A protein surface that mixes charged and amide side chains with exposed backbone, proline and tryptophan poses a double problem: a binder must cover the nonpolar groups while replacing the hydrogen bonds that the polar ones made with water. Such a site, on a DUF427 domain-containing protein, was the target for a ranked series of antibody Fv variants. All structures and binding changes were computed, and none was measured.

Target sequence: MGNKNSRPSAKSGGASMKSASWNGATLASSDKTEVVEGNQYFPPESLKREYLEASTTTSTCPWKGQAHYYNLKVDGKVNKDAAFYYPQPKDAAKQIKDHVAFWKGVTVK

Starting Fv: VH: QVQLVQSGAEVKKPGSSVKVSCKASGGIFSDYAISWVRQAPGQGLEYLGYIFPYNGFARYNQKFKGRVTITADKSTSTAYMELSSLRSEDTAVYYCARDEDPYPPDHGLAYWGQGTMVTVSS VL: DVVMTQSPLSLPVTLGQPASISCRSSQSLLDDDGNQWLYWFQQRPGQSPRRLIYKASNRSSGVPDRFSGSGSGTDFTLKISRVEAEDVGVYYCMQNYGIDITFGQGTKLEIK

Backbone model:
Amino acid sequence: MGNKNSRPSAKSGGASMKSASWNGATLASSDKTEVVEGNQYFPPESLKREYLEASTTTSTCPWKGQAHYYNLKVDGKVNKDAAFYYPQPKDAAKQIKDHVAFWKGVTVK
Amino acid sequence: QVQLVQSGAEVKKPGSSVKVSCKASGGIFSDYAISWVRQAPGQGLEYLGYIFPYNGFARYNQKFKGRVTITADKSTSTAYMELSSLRSEDTAVYYCARDEDPYPPDHGLAYWGQGTMVTVSS
Amino acid sequence: DVVMTQSPLSLPVTLGQPASISCRSSQSLLDDDGNQWLYWFQQRPGQSPRRLIYKASNRSSGVPDRFSGSGSGTDFTLKISRVEAEDVGVYYCMQNYGIDITFGQGTKLEIK
């Protein structure tokens, strides 16, 4: 039985605009996201950094490398470690260097 | 405390399908990858694939791609593994396992369900 | 796939004595950040596997300190400093550095 990955080509036309929102704020919006393991990774220039606070949390993926995290702060509410990125990704994940993905209740459409 | 409770034993005929469930508790269900591993009688452990319930992304062991489907239902905190076109060599105990840390998955398989015996016989 | 080879496959041990299990991988499990993507599991008779060691040398929560892991690159060892009756079972090494997780064939530990 064949177990090949059938990921679509990255050169498809019609890139769609993606946005991430939480607690009434847009955290990022871009038509140049990268998709890895089902997550939308937003380019660093698309981030609304006024909503991001550095976290000391890290975690490690065997093939992406070490993830660093942001807390989200919107209107006095805090969502701890709800964003993550790879500042020094391994070779297989170079395309997401410094791109930010969101989780923990963040809506990505 | 993390618990993974699986559905009961199944007896299936060759050519049919089986769907095993894994209800997880302890932490936010959607935050943790759930992996599936099987063990044929008297044999070692064999990885089938995983799902990340937050976004529904699943990846399958190349050996089983095309026969295995892994899904999750966030509303019931339950992951599922379905194996189709069953053969006698698919007779095994099927385990679910969860990562210790939330996403991104590290696939360290920290917590295990009790196992589900699937017997394939005519 | 990364092939994991354990030795010995059968390990009779006298109660209270040390035990040592070797695991070799067909490729290095050391990443460029120094992580060793190697794990050890214990499966007691009739039970599910239980993780003992993660990332080569770190004990999982609740694992007694008589269990230790060591090694680097392609060669890894699980040691039990003093075998107890409850340690009977099959021990598996595992890697998750390759695209698909693979396990060693298992080492059956018995009290002789």
């Amino acid at each position: 039985m064949g177990n090949k990955n059938s990921r679509p080509s990255a050169k498809s036309g019609g890139a769609s605009m993606k946005s991430a929102s939480w607690n009434g704020a847009t955290l990022a919006s871009s038509d140049k996201t990268e998709v890895v393991e089902g997550n939308q990774y937003f380019p660093p220039e698309s981030l609304k950094r006024e909503y991001l606070e550095a976290s000391t949390t890290t975690s490690t993926c065997p093939w992406k490398g070490q993830a660093h995290y942001y807390n989200l702060k919107v209107d006095g509410k805090v969502n701890k470690d709800a964003a993550f990125y790879y500042p020094q990704p391994k070779d297989a994940a170079k395309q997401i260097k410094d791109h930010v993905a969101f989780w923990k209740g963040v809506t990505v459409k | 405390q993390v618990q993974l409770v699986q559905s009961g034993a199944e007896v299936k005929k060759p050519g049919s399908s089986v769907k095993v469930s894994c209800k997880a508790s302890g932490g936010i269900f959607s935050d943790y990858a759930i992996s599936w591993v099987r063990q044929a009688p008297g044999q070692g452990l064999e990885y089938l694939g995983y799902i990340f319930p937050y976004n529904g992304f699943a990846r399958y062991n190349q050996k089983f791609k095309g026969r295995v489907t892994i899904t999750a239902d966030k509303s019931t905190s339950t992951a599922y593994m379905e194996l189709s076109s069953l053969r006698s060599e698919d007779t095994a105990v099927y385990y679910c396992a969860r990562d210790e840390d939330p996403y991104p998955p590290d696939h360290g398989l920290a917590y295990w369900g009790q196992g589900t015996m699937v017997t394939v016989s005519s | 796939d990364v092939v994991m080879t354990q030795s010995p496959l059968s390990l009779p041990v006298t109660l209270g004595q040390p035990a040592s299990i070797s695991c070799r991988s067909s490729q290095s499990l050391l990443d460029d950040d120094g992580n060793q993507w190697l794990y050890w599991f214990q499966q007691r008779p009739g039970q599910s596997p239980r993780r003992l060691i993660y990332k080569a040398s770190n004990r999982s929560s609740g694992v007694p300190d008589r269990f230790s892991g060591s090694g680097s690159g392609t060669d890894f060892t699980l040691k039990i400093s003093r075998v107890e009756a409850e340690d009977v079972g099959v021990y598996y090494c595992m890697q998750n550095y390759g695209i698909d997780i693979t396990f060693g064939q298992g080492t059956k530990l018995e009290i002789k």

Binder residues are marked HC (heavy chain) or LC (light chain) and numbered sequentially along each; unmarked residues belong to the target. Each step was compared with the parent sequence, the best design up to that point.

With the mutation of D to K at LC position 31, the predicted interaction was undermined. LC D31 had packed against K90 and formed a salt bridge with it. The new lysine could not be placed reliably, so repulsion between like charges remained only a plausible explanation. The aspartate was retained.

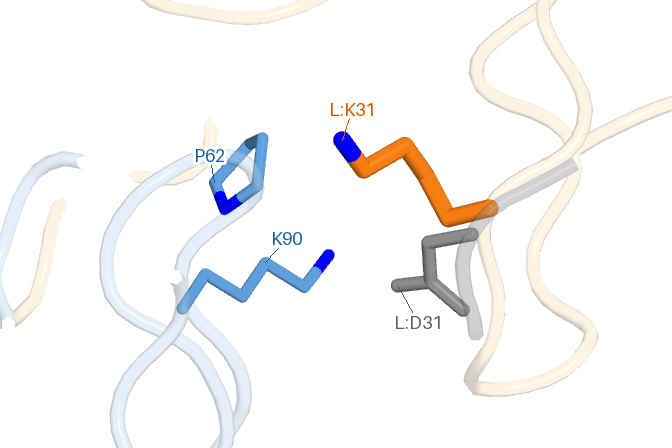
D to K at LC position 31, with the old side chain gray, the new one orange, and target residues P62 and K90 blue. These views use one predicted model apiece and draw its polar contacts as dashes; a bond that most other predictions lack is treated as absent in the text.

According to the calculations, F to Y at HC position 57 appeared neutral. Both rings lay against E37 and G38, and the added hydroxyl gained no hydrogen bond to the target. The parent sequence stood.

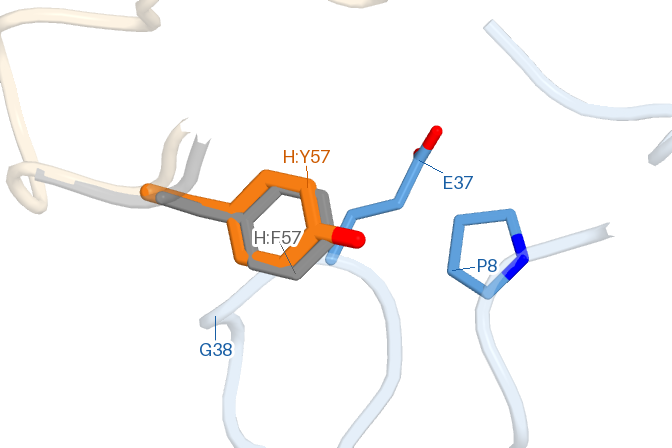
F to Y at HC position 57, with target P8, E37 and G38.

When R to K at HC position 59 was introduced, predicted binding held steady. The arginine only grazed E37 and the lysine made no lasting contact, suggesting that little was at stake. The mutation was not kept.

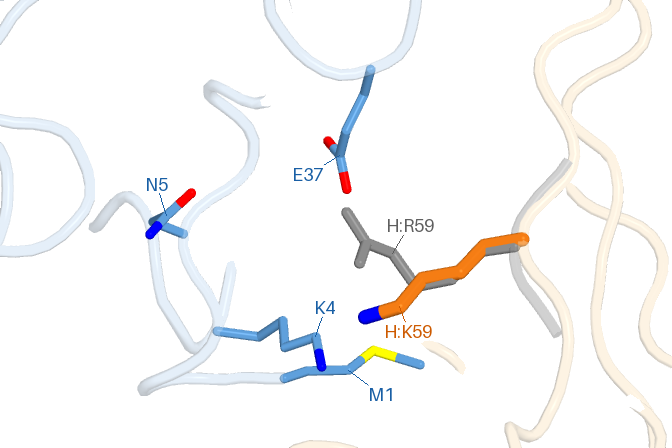
R to K at HC position 59, with target M1, K4, N5 and E37.

The effect of F to L at HC position 52 was to raise predicted affinity. The phenylalanine had rested on W103, whereas the leucine packed against E37. HC Y54 moved its hydrogen bond from the V106 backbone to N39, HC N55 lost its packing on G38, and LC D33 gained a salt bridge with K90. The smaller side chain may have let the loops settle differently. This variant became the parent sequence.

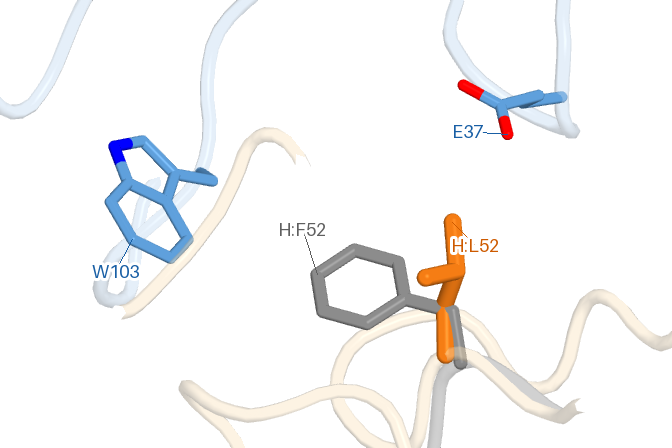
F to L at HC position 52, with target E37 and W103.

The variant carrying F to N at HC position 57 was predicted to bind more loosely and was set aside. Asparagine still met E37 and G38, but the salt bridge from LC D33 to K90 disappeared. A small amide probably covered this loop less well than a broad ring.

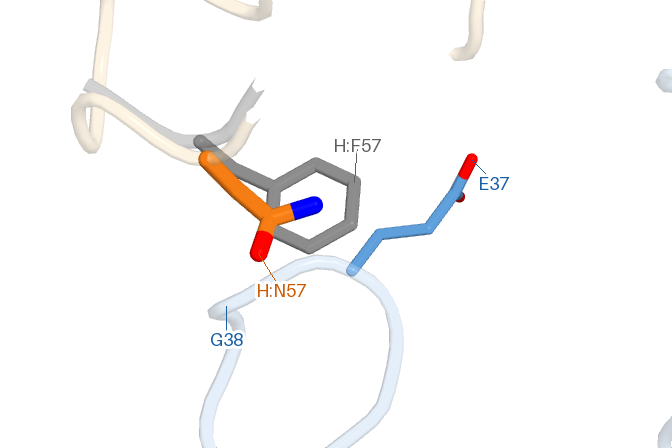
F to N at HC position 57, with target E37 and G38.

Owing to Y to L at HC position 54, the modelled interaction was weakened. Tyrosine had both hydrogen bonded to N39 and packed against W103, while leucine scarcely reached either. HC N55 gained contacts with G38, but HC Y103 lost its hydrogen bond to E37. Tyrosine, whose ring and hydroxyl seemed suited to this mixed patch, stayed.

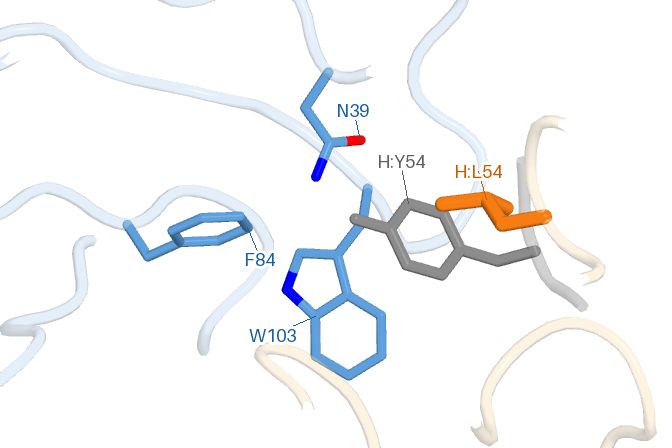
Y to L at HC position 54, with target N39, F84 and W103.

In the calculations, P to S at HC position 105 appeared to boost binding. The proline had brushed E37, C61 and P62, and the serine only brushed S59 and T60. Around it, HC Y103 gained packing on E37 and HC D106 on P62, while HC Y103 lost its backbone hydrogen bond to Y69 and HC P104 its contact with A67. Removing proline's backbone constraint may have allowed CDR-H3 to reseat. The mutation was carried forward.

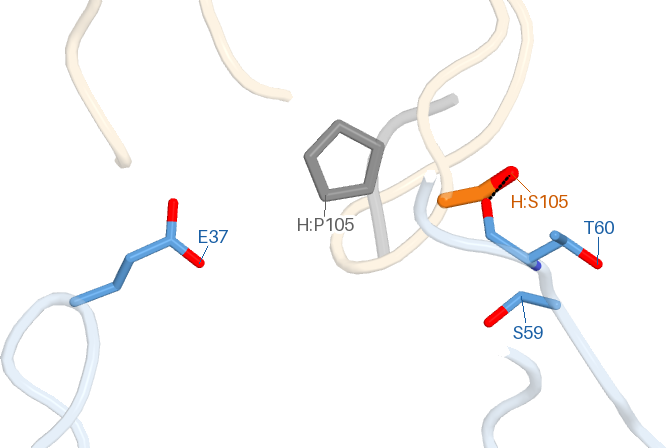
P to S at HC position 105, with target E37, S59 and T60.

When F to N at HC position 57 was introduced into this new parent sequence, predicted binding declined. Asparagine kept the packing on E37 and G38 and added a hydrogen bond to the E37 backbone, but HC L52 lost contact with E37. The extra bond apparently could not compensate for the ring, which was retained.

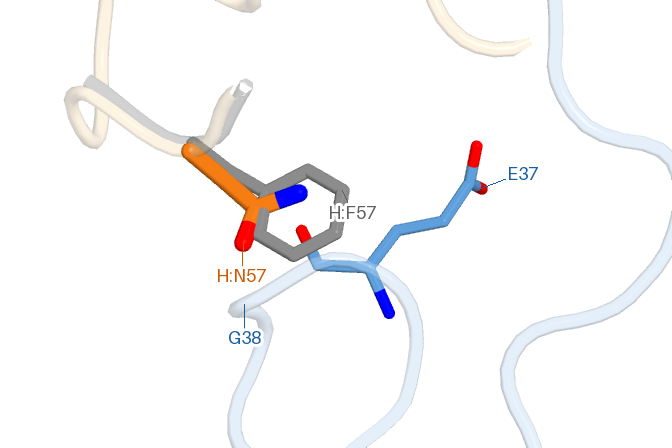
F to N at HC position 57, shown with target E37 and G38.

The next step, D to Y at LC position 33, left predicted affinity about the same and was not adopted. A salt bridge with K90 gave way to packing against G65 and Q66. Either the two were of similar value or neither contributed much.

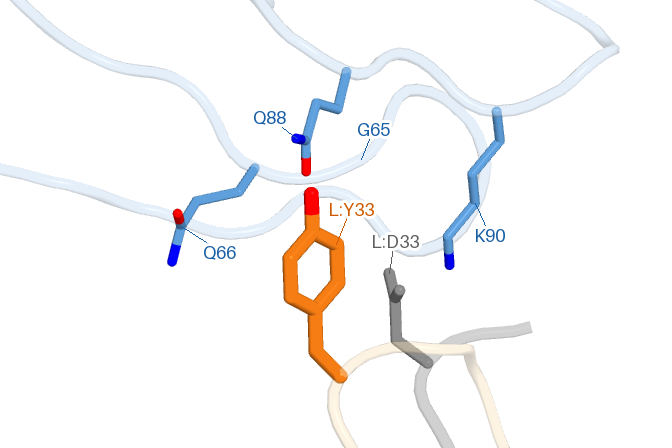
D to Y at LC position 33, with target G65, Q66, Q88 and K90.

The variant with D to N at HC position 106 was predicted to be on par with the parent sequence, which remained in place. Both residues packed against P62 and made a backbone-to-backbone hydrogen bond with T60, contacts that require no side-chain charge.

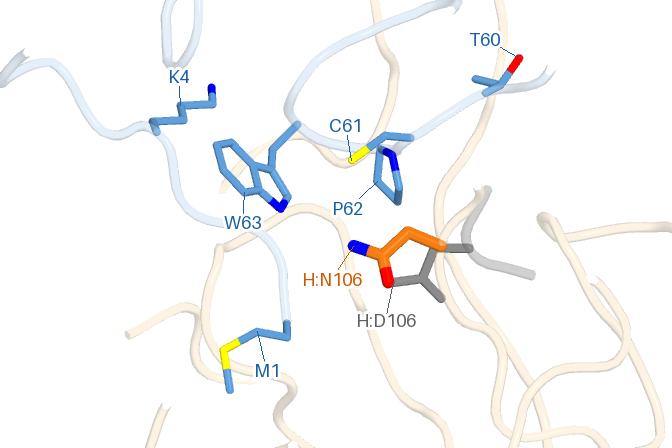
D to N at HC position 106, with target residues including T60, C61, P62 and W63.

With F to H at HC position 57, the computed interaction was undermined. Histidine still lay on E37 and G38, but HC L52 lost its packing against E37. Since tyrosine had been tolerated and asparagine had not, the position seemed to prefer a six-membered aromatic ring to smaller, more polar groups. Phenylalanine was kept.

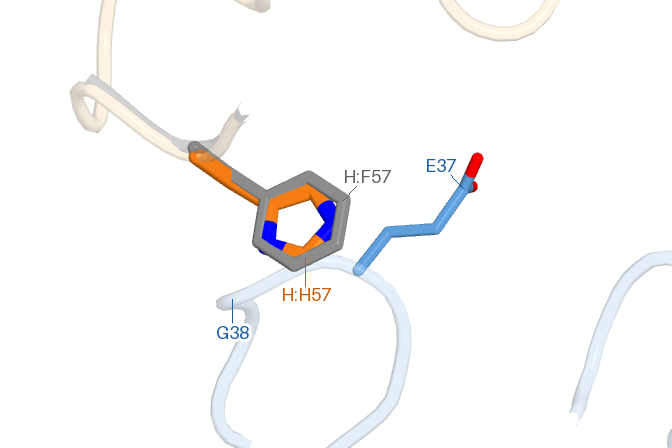
F to H at HC position 57, with target E37 and G38.

By the model's estimate, N to T at LC position 96 appeared neutral. Each of these short polar side chains made only glancing contact with P62, and the parent sequence was unchanged.

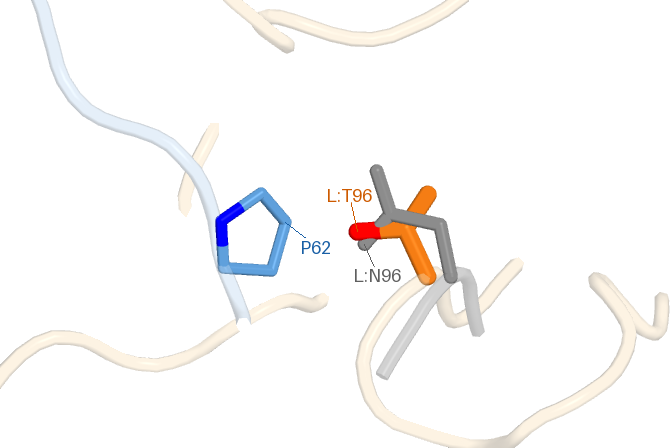
N to T at LC position 96, with target P62.

When Y to K at HC position 50 and N to K at HC position 55 were introduced together, predicted binding declined sharply. HC Y50 had hydrogen bonded to E37, and HC N55 to N39 and the E37 backbone. HC K50 found no stable partner, and HC K55 merely packed against N39. HC Y54 shifted from N39 to K104 and G105, HC D31 lost a salt bridge with K104, and HC Y103 no longer packed on E37. Disruption of this polar network probably explained the decline, although neither mutation could be blamed alone. Both were discarded.

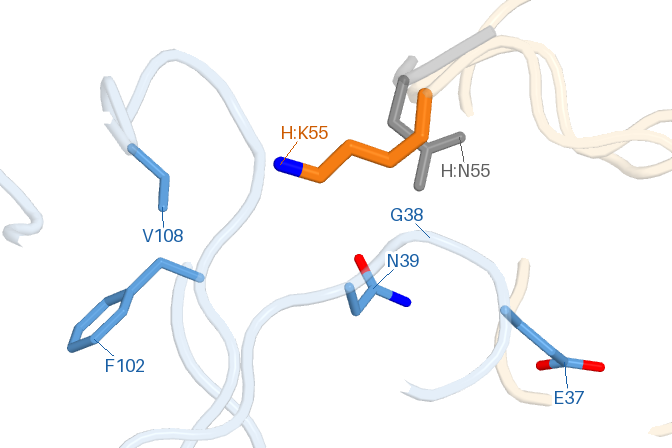
N to K at HC position 55, with target residues including E37, G38 and N39.

The effect of Y to E at LC position 97 was a rise in predicted affinity, and the mutation joined the parent sequence. Tyrosine had packed against P62, whereas glutamate only skimmed P62 and W63. The contacts did not explain the gain.

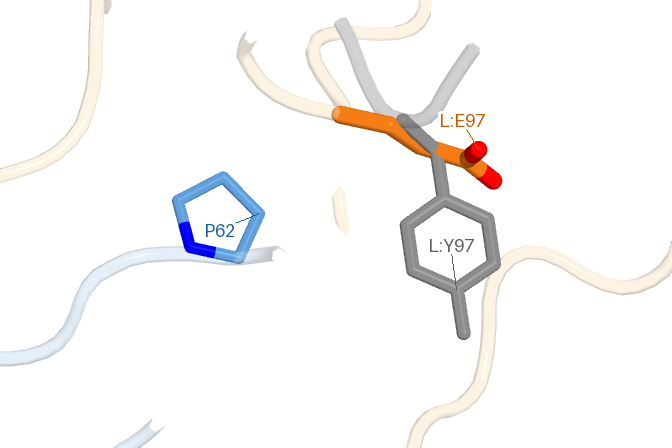
Y to E at LC position 97, with target P62.

The variant combining E to M at LC position 97 with G to E at LC position 98 was expected to bind about as well as the parent sequence. LC position 97 stayed at the fringe of P62 and W63, and LC position 98, which had grazed both, now grazed only W63. HC Y103 lost packing on W103, and LC W37 on C61, without evident net cost. Neither mutation was kept.

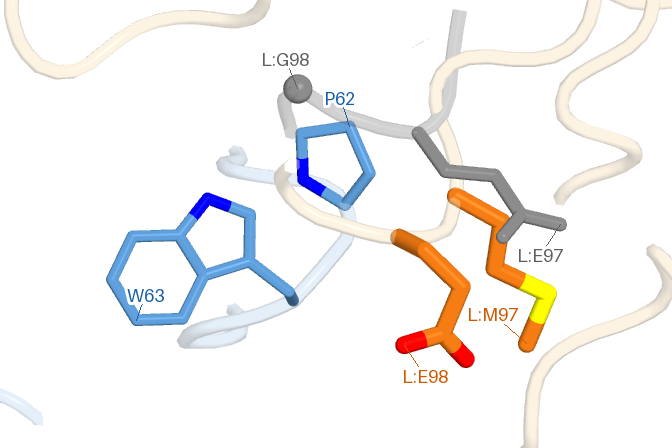
E to M at LC position 97 and G to E at LC position 98, with target P62 and W63.

Owing to H to I at HC position 107 together with N to E at LC position 96, the predicted interaction was reinforced. Neither residue at HC position 107 held a steady contact with the target. The longer LC E96 packed against P62, which asparagine had hardly reached, while LC D33 lost its salt bridge with K90. The added packing may have helped, as might a change within the antibody, but the two mutations were not tested separately. Both were kept.

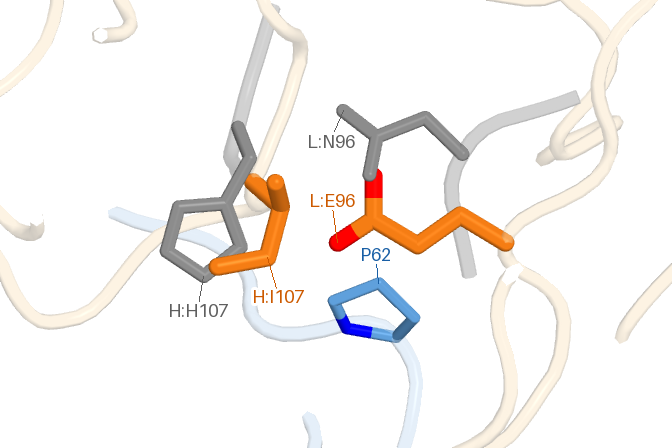
N to E at LC position 96 and H to I at HC position 107, with target P62.

The best design overall carried HC L52, HC S105, HC I107, LC E96 and LC E97. It was predicted to bind far better than the starting Fv, and its interface was modelled with confidence.

Final Fv: VH: QVQLVQSGAEVKKPGSSVKVSCKASGGIFSDYAISWVRQAPGQGLEYLGYILPYNGFARYNQKFKGRVTITADKSTSTAYMELSSLRSEDTAVYYCARDEDPYPSDIGLAYWGQGTMVTVSS VL: DVVMTQSPLSLPVTLGQPASISCRSSQSLLDDDGNQWLYWFQQRPGQSPRRLIYKASNRSSGVPDRFSGSGSGTDFTLKISRVEAEDVGVYYCMQEEGIDITFGQGTKLEIK

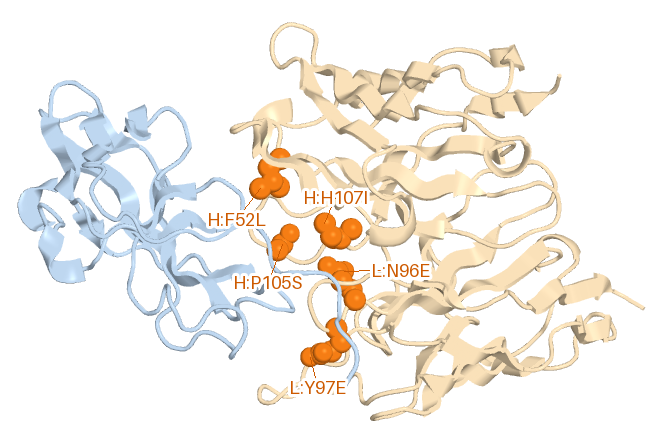
The final complex, with the target pale blue, the binder pale orange, and side chains that differ from the start as orange spheres.

Taken together, the predictions favored a binder that met E37 and N39 with neutral hydrogen-bonding side chains: tyrosines at HC positions 50, 54 and 103 and asparagine at HC position 55. The rings of HC Y54 and HC Y103 also covered W103. Leucine was preferred to phenylalanine at HC position 52, and phenylalanine or tyrosine suited HC position 57, over E37 and G38. CDR-H3 fared better with serine than proline at HC position 105, and its backbone bonded to S59 and T60. P62 was covered by HC D106, LC W37 and LC E96, the last favored in combination with HC I107, while glutamate outranked tyrosine at LC position 97. Two aspartates, LC D31 and HC D31, paired with K90 and K104 respectively. The predictions disfavored a lysine facing K90, paired lysines at HC positions 50 and 55, leucine at HC position 54, and smaller polar replacements for the ring at HC position 57.